# Mutating a nanobody against a helix-turn-helix protein

The starting design is a 115-residue nanobody modelled against a largely helical surface of a helix-turn-helix domain-containing protein from Pseudomonadaceae.

Target sequence: MGFLRNQRIQPRGSPFFANCAFNMHIMAQRFNSKLDATMLGRRLRKARKSKGMTLTSAASAAGVHHSQLSRMERGEMITANNNLQKICKYFDEPYEKYLVPSSSLSLGERVDQLILDSPENEPALRRLVEALEALSIRP

Starting design: EVQLVESGGGLVQAGESLRLSCAASGSSFRFFIMGWYRQPPGKQREGVAAIDFDGVIVYAESVKGRFAISKANAKNTVYLQMNSLRPEDTAVYYCKVNMGNRQYWGQGTQVTVSS

Co-folded model of the target and the binder:
Amino acid sequence: MGFLRNQRIQPRGSPFFANCAFNMHIMAQRFNSKLDATMLGRRLRKARKSKGMTLTSAASAAGVHHSQLSRMERGEMITANNNLQKICKYFDEPYEKYLVPSSSLSLGERVDQLILDSPENEPALRRLVEALEALSIRP
Amino acid sequence: EVQLVESGGGLVQAGESLRLSCAASGSSFRFFIMGWYRQPPGKQREGVAAIDFDGVIVYAESVKGRFAISKANAKNTVYLQMNSLRPEDTAVYYCKVNMGNRQYWGQGTQVTVSS
């Protein structure tokens, strides 16, 4: 009886759902422009140099590879990915003001961007839309 | 509520200069970033120049050495000096300010550079 009530409804996420959720989460917010990314990069460099740290020591302290920090300091990031978030947290440097706000995109625009960024995700997105449509048909 | 008023746009010949101004009014919050963006005909809006409250300045590669951004903190005003203008600088120029986690945009001013 106990084995029949195992309700692990994907508590750790199946490979399919994990891939779908991962691709949905890979949609890190984009910078408003290269100019905004460049400004944040300049501020990160200033913060690092004010603490007397090398690229290698700062990157190691924040848990990222120094080549990623070098790219960030040059403004070569398009999104606020996990590595940027770690660096900004380490230097106590807010980054949200440089990003396109999520609220400025319609739901359709956000879905279109997901497909453009990761075309392999379209079948999973289609299944999600079909599930939502099934809910809409219910009386 | 923040209002932005751009001025200084117009029609000029290639090689001439223009100076854009953007005055911010409204609440007395400190602005983190003040800057200029432009939208060329038929293209997406792109960043031109920005300055933060610490005086850190960035420029787009296409304008380095020709454009200079500055600000007058007492007047909450940012300026864009545009020298050696080219026809490809033709665009609507927008002022943007960041205050906290909010972004405010002006209505834009037309700059047209004829050859």

Residues are numbered sequentially along each chain, not by an antibody scheme. In the binder's CDR2, Ala50, Val56 and Val58 cover a patch around target Leu35 and Met39, while Asp52 and Asp54 form salt bridges with target Arg43, and Asp54 also with target Lys46. Binder Tyr37 and Lys96 engage target Asp36, binder Ile33 rests on target Tyr98, and CDR3 hydrogen-bonds to the target backbone. All structures and effects of mutation described here are computed, not measured.

Each round mutates the baseline, the best design so far, and is judged against it.

## 1. Positions 98 and 100

Carrying aspartate in place of Asn98 and leucine in place of Gly100, the binder is predicted to bind worse than the baseline. Asn98 originally hydrogen-bonds to the backbone of target Lys97, which Gly100 only grazes. Aspartate lacks the amide donor that may support this bond, but the variant has no reliable pose to confirm that explanation.

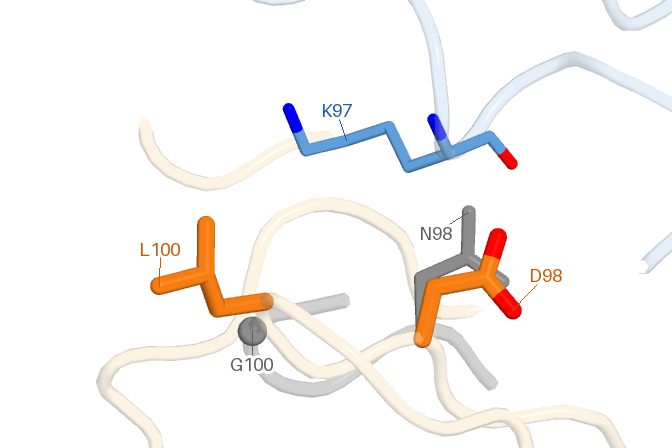
Aspartate in place of Asn98 and leucine in place of Gly100 near target Lys97, with old side chains gray, new ones orange and target residues blue. Each close-up shows one of several predicted models, with close polar atoms joined by dashes; the text counts only contacts that most of the models share.

## 2. Positions 51 and 56

Introducing valine in place of Ile51 and isoleucine in place of Val56 gives a predicted improvement in binding. Position 51 only brushes target Met39, before and after. Ile56 keeps valine's contact with Met39 and extends to target Arg42 and Arg43, so added packing is the likelier cause, although the mutations are not tested separately. Both enter the baseline.

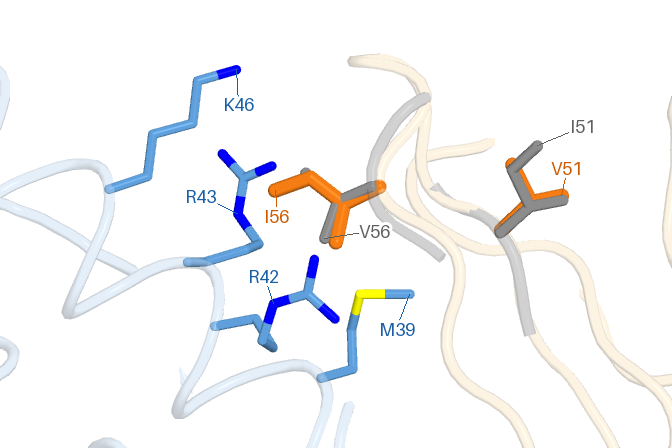
Isoleucine in place of Val56 and valine in place of Ile51, with target Met39, Arg42, Arg43 and Lys46.

## 3. Positions 50 and 101

For this binder, tyrosine in place of Ala50 with lysine in place of Asn101 is predicted to be neutral. Where alanine scarcely reaches the target, tyrosine lies against its Leu35, Asp36 and Met39 and hydrogen-bonds to Asp36. Either residue at 101 touches target Glu96. The added contacts bring no evident benefit, and the baseline stands.

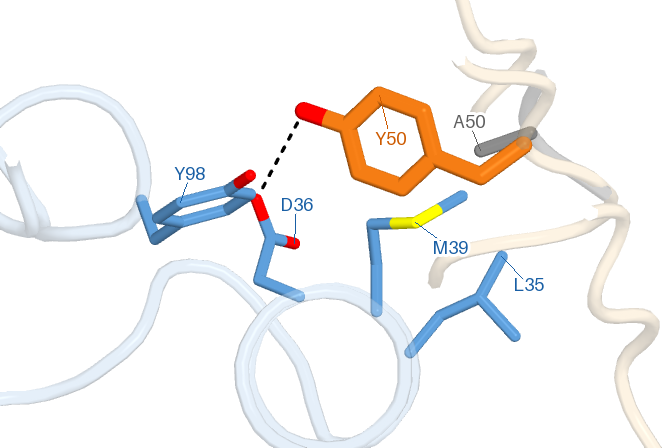
Tyrosine in place of Ala50, with target Leu35, Asp36, Met39 and Tyr98.

## 4. Positions 52 and 57

With asparagine in place of Asp52 and methionine in place of Ile57, the target is expected to be bound far worse than by the baseline. Asn52 stays against target Met39 but loses the salt bridge to target Arg43, which binder Ile56 also leaves. Position 57 keeps its backbone hydrogen bond to target Arg42, suggesting that the missing charge is mainly responsible.

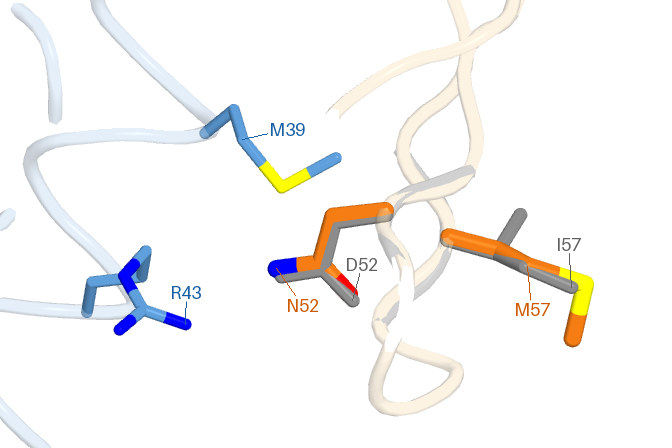
Asparagine in place of Asp52 and methionine in place of Ile57, with target Met39 and Arg43 and the old binder overlaid on the new pose.

## 5. Positions 32 and 56

Histidine in place of Phe32 with tyrosine in place of Ile56 is predicted to preserve the baseline's affinity. Neither residue at 32 makes a lasting contact, and Tyr56 lies on target Met39 and Arg42 but leaves Arg43. Binder Asp52 and Asp54 both lose their bridges to Arg43, while Asp52 gains one to Arg42, which may compensate. Neither mutation is kept.

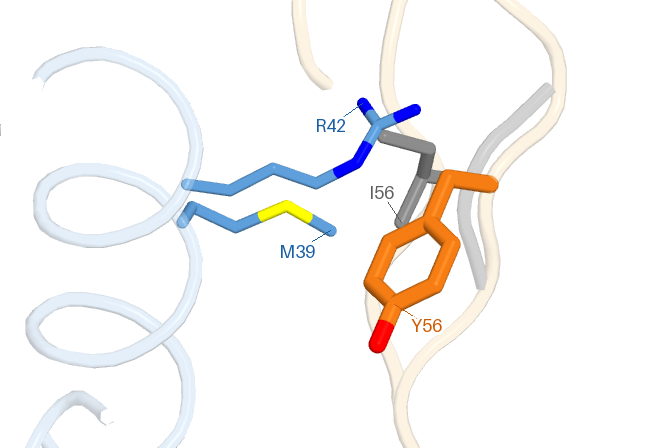
Tyrosine in place of Ile56, with target Met39 and Arg42 and the old binder overlaid on the new pose.

## 6. Positions 50, 51 and 103

Carrying tryptophan in place of Ala50, tyrosine in place of Val51 and aspartate in place of Gln103, the binder is computed to bind far worse than the baseline. Gln103 hydrogen-bonds to target Asn32 and the backbone of target Lys97 and Leu99 in the baseline. Losing these bonds or crowding CDR2 with adjacent aromatics could be costly, but no dependable pose emerges to decide.

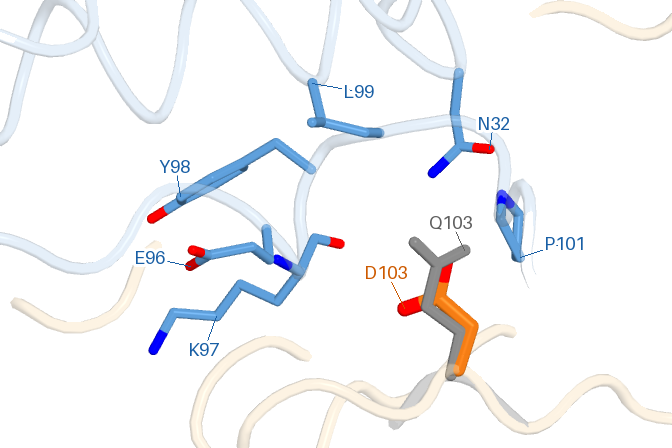
Aspartate in place of Gln103, overlaid on the earlier pose, with target Asn32, Glu96, Lys97, Tyr98, Leu99 and Pro101.

## 7. Positions 32, 54 and 59

Introducing tyrosine in place of Phe32, tyrosine in place of Asp54 and lysine in place of Tyr59 gives a predicted decline in binding. Position 54 exchanges a salt bridge with target Arg43 for packing against target Lys46. Positions 32 and 59 remain peripheral, so the probable explanation is that a ring suits this basic surface less well than a carboxylate.

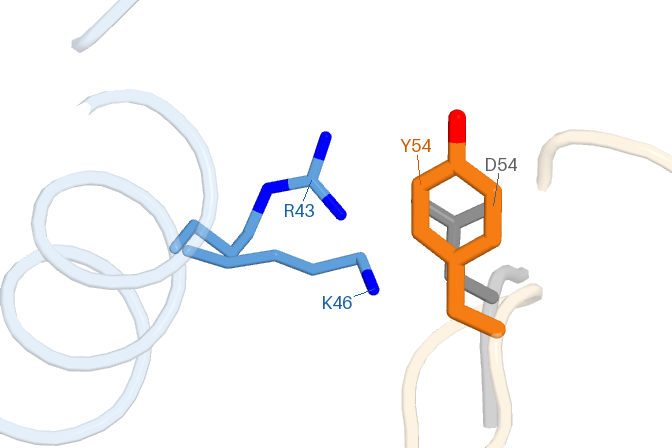
Tyrosine in place of Asp54, with target Arg43 and Lys46.

## 8. Positions 33, 51 and 98

For this binder, methionine in place of Ile33, isoleucine in place of Val51 and lysine in place of Asn98 together help predicted binding. Position 33 moves from target Lys97 and Tyr98 to target Leu35, Asp36 and Met39. Binder Lys98 retains the hydrogen bond to the Lys97 backbone and adds a salt bridge to Asp36, while binder Tyr37 switches its hydrogen bond from Asp36 to target Ser33. Position 51 stays marginal. Methionine's flexible reach and lysine's charge plausibly both contribute, and all three mutations enter the baseline.

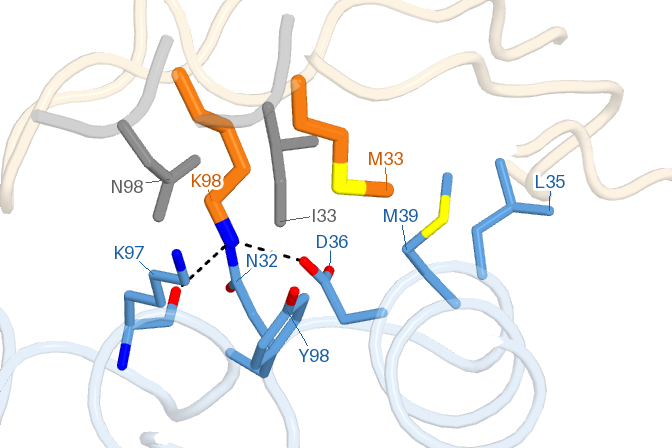
Methionine in place of Ile33 and lysine in place of Asn98, with target Asn32, Leu35, Asp36, Met39, Lys97 and Tyr98.

## 9. Positions 32, 52 and 56

With methionine in place of Phe32, valine in place of Asp52 and valine in place of Ile56, the target is expected to be bound far worse. In the baseline, Phe32 now rests on target Lys97 and Tyr98, Asp52 pairs with target Arg43, and Ile56 spans target Met39, Arg43 and Lys46. All these contacts are at risk, but the variant cannot be placed confidently.

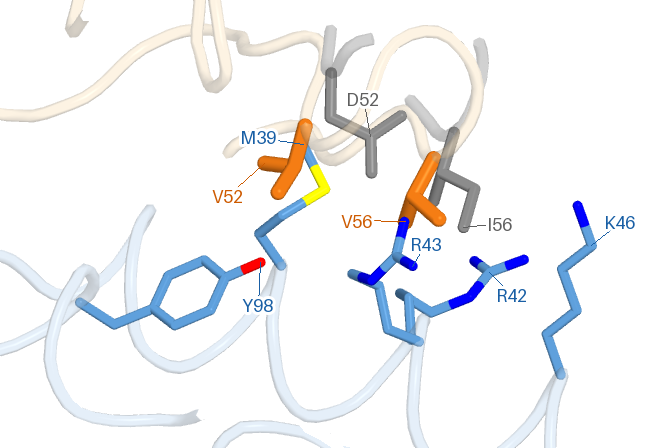
Valine in place of both Ile56 and Asp52, overlaid on the earlier pose, with target Met39, Arg42, Arg43, Lys46 and Tyr98.

## 10. Positions 56, 98 and 103

Glutamine in place of Ile56, histidine in place of Lys98 and threonine in place of Gln103 are together predicted to reduce affinity greatly from the baseline. Gln56 merely skims the helix that isoleucine covers. His98 touches target Lys97 but loses the hydrogen bond there and the bridge to target Asp36, and Thr103 loses the bond to target Asn32. The damage is probably shared.

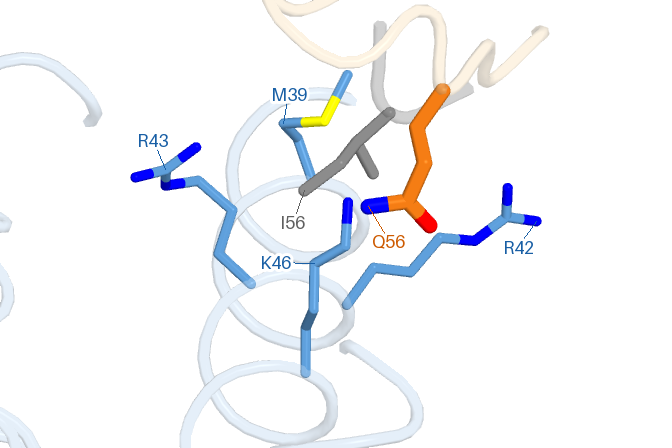
Glutamine in place of Ile56, with target Met39, Arg42, Arg43 and Lys46.

## 11. Positions 50, 54 and 56

Carrying valine in place of Ala50 and glutamate in place of both Asp54 and Ile56, the binder is predicted to bind far worse than the baseline. Val50 settles against target Leu35, and Glu54 and Glu56 add salt bridges to target Lys46 and Arg42 respectively. However, the pose shifts and binder Met33 leaves target Leu35 and Asp36. Extra charge pairs apparently cannot offset this rearrangement.

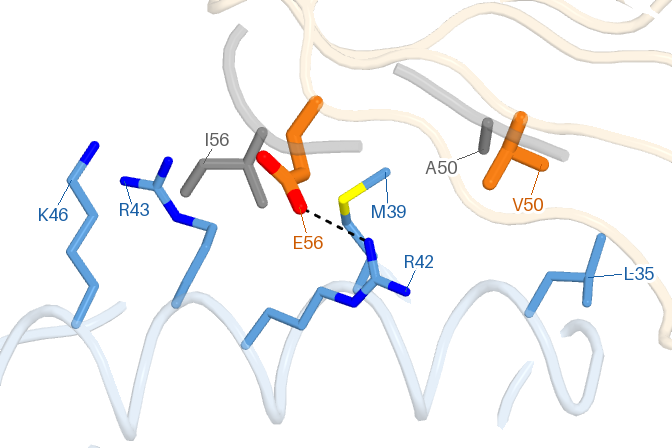
Glutamate in place of Ile56 and valine in place of Ala50, with target Leu35, Met39, Arg42, Arg43 and Lys46.

## 12. Positions 51, 54 and 56

Introducing tyrosine in place of Ile51, asparagine in place of Asp54 and tryptophan in place of Ile56 gives a steep decline in predicted binding. The mutations remove an acid paired with target Arg43 and add large rings near target Met39. Without a trustworthy pose, lost attraction and crowding remain conjectures.

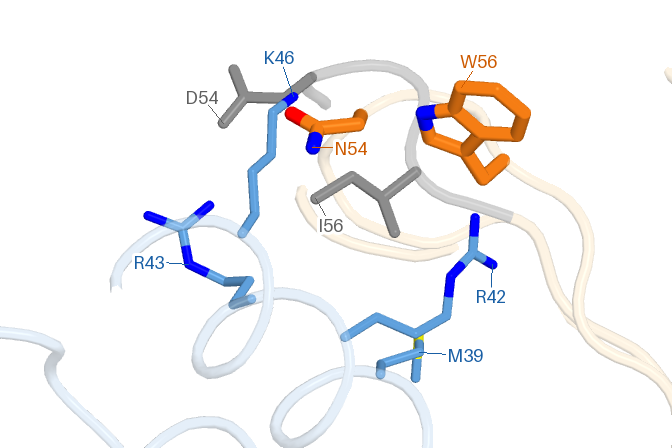
Tryptophan in place of Ile56 and asparagine in place of Asp54, with target Met39, Arg42, Arg43 and Lys46.

## 13. Positions 52, 56 and 59

For this binder, glycine in place of Asp52, asparagine in place of Ile56 and proline in place of Tyr59 severely hinder predicted binding. The side chains replaced at 52 and 56 both engage target Met39 and Arg43, and glycine and proline could also disturb the CDR2 backbone. The pose is too uncertain to separate these effects.

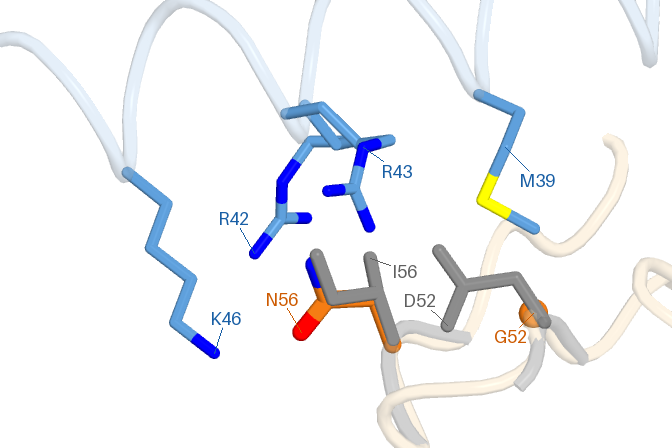
Asparagine in place of Ile56 and glycine in place of Asp52, overlaid on the earlier pose, with target Met39, Arg42, Arg43 and Lys46.

## 14. Positions 53 and 57

With tyrosine in place of Phe53 and threonine in place of Ile57, the target is expected to be bound about as well as by the baseline. Unlike phenylalanine, Tyr53 rests on target Arg43 and hydrogen-bonds to it, while position 57 goes from grazing target Arg42 to a backbone hydrogen bond. These bonds may simply replace bonds to water. Neither mutation is retained.

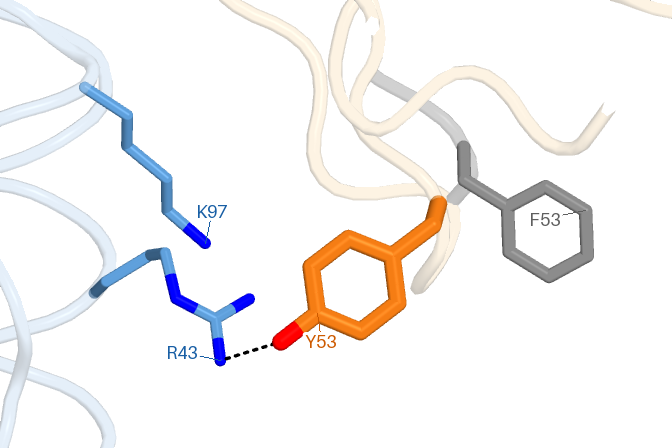
Tyrosine in place of Phe53, with target Arg43 and Lys97.

## 15. Positions 51, 56 and 101

Phenylalanine in place of Ile51, valine in place of Ile56 and glycine in place of Asn101 are predicted to reduce affinity sharply from the baseline. The pose shifts, and position 56 trades target Met39, Arg43 and Lys46 for Arg42, while Phe51 and Gly101 make no stable contact. Since the starting design accommodates Val56, the ring at 51 may contribute by distorting CDR2.

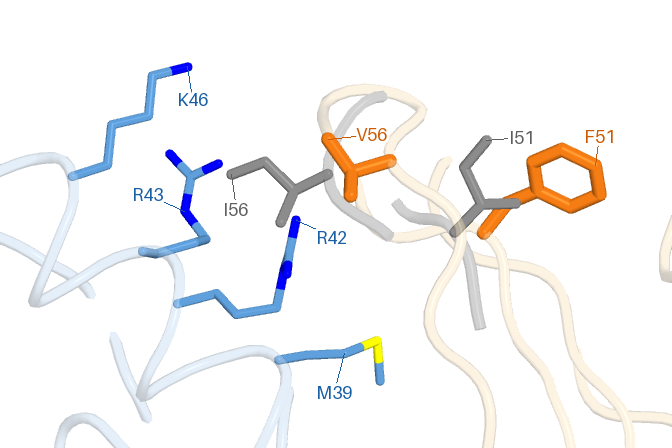
Valine in place of Ile56 and phenylalanine in place of Ile51, with target Met39, Arg42, Arg43 and Lys46.

## 16. Positions 50 and 51

Carrying valine in place of both Ala50 and Ile51, the binder is predicted to bind far worse than the baseline. Val50 presses on target Leu35, while binder Met33 loses Leu35 and Asp36 and binder Tyr37 loses its bond to target Ser33. Val51 is tolerated in round 2, which casts suspicion on Val50. Size alone is an unlikely cause, given Tyr50 in round 3, but valine may compete with Met33, which was then absent.

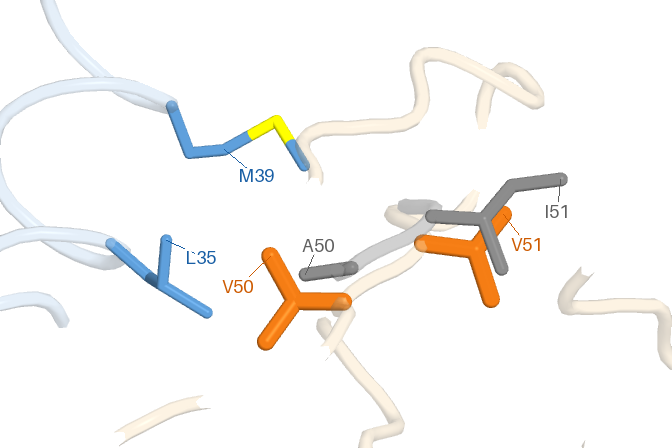
Valine in place of both Ala50 and Ile51, with target Leu35 and Met39.

## What the target favors

The best design comes from round 8 and is predicted to bind far better than the start, with moderate confidence in its modelled interface. Its net mutations are methionine in place of Ile33, isoleucine in place of Val56 and lysine in place of Asn98.

Final design: EVQLVESGGGLVQAGESLRLSCAASGSSFRFFMMGWYRQPPGKQREGVAAIDFDGIIVYAESVKGRFAISKANAKNTVYLQMNSLRPEDTAVYYCKVKMGNRQYWGQGTQVTVSS

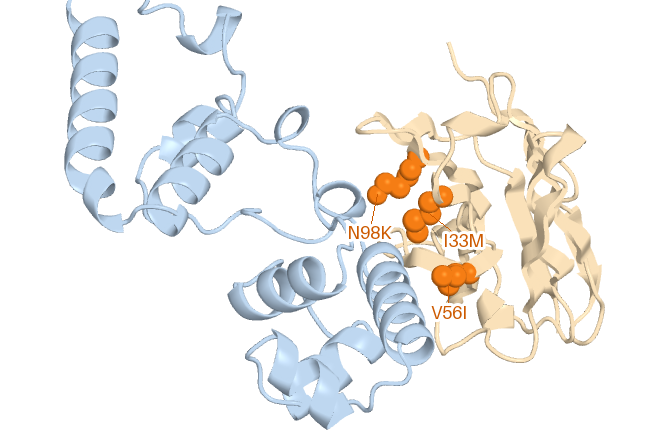
The final complex, with the target pale blue, the binder pale orange and side chains that differ from the start as orange spheres.

The predictions favor nonpolar cover around target Met39, supplied by binder Met33, Ile56 and Val58, with complementary charges on either side. Binder Asp52 and Asp54 face the basic patch around target Arg43, and binder Lys98 pairs with target Asp36 while bonding to the backbone of target Lys97. The binder's aromatic Phe32 and hydrogen-bonding Tyr37 and Gln103 complete the interface.

The predictions disfavor variants that remove either aspartate, put an aromatic at 51, combine Val50 with Met33, or place glutamine, asparagine or glutamate at 56, where tyrosine is tolerated. Because mutations always come in groups, these assignments remain inferences. Extra contacts alone do not ensure better predicted binding, particularly when they accompany the loss of existing packing on target Leu35 and Asp36.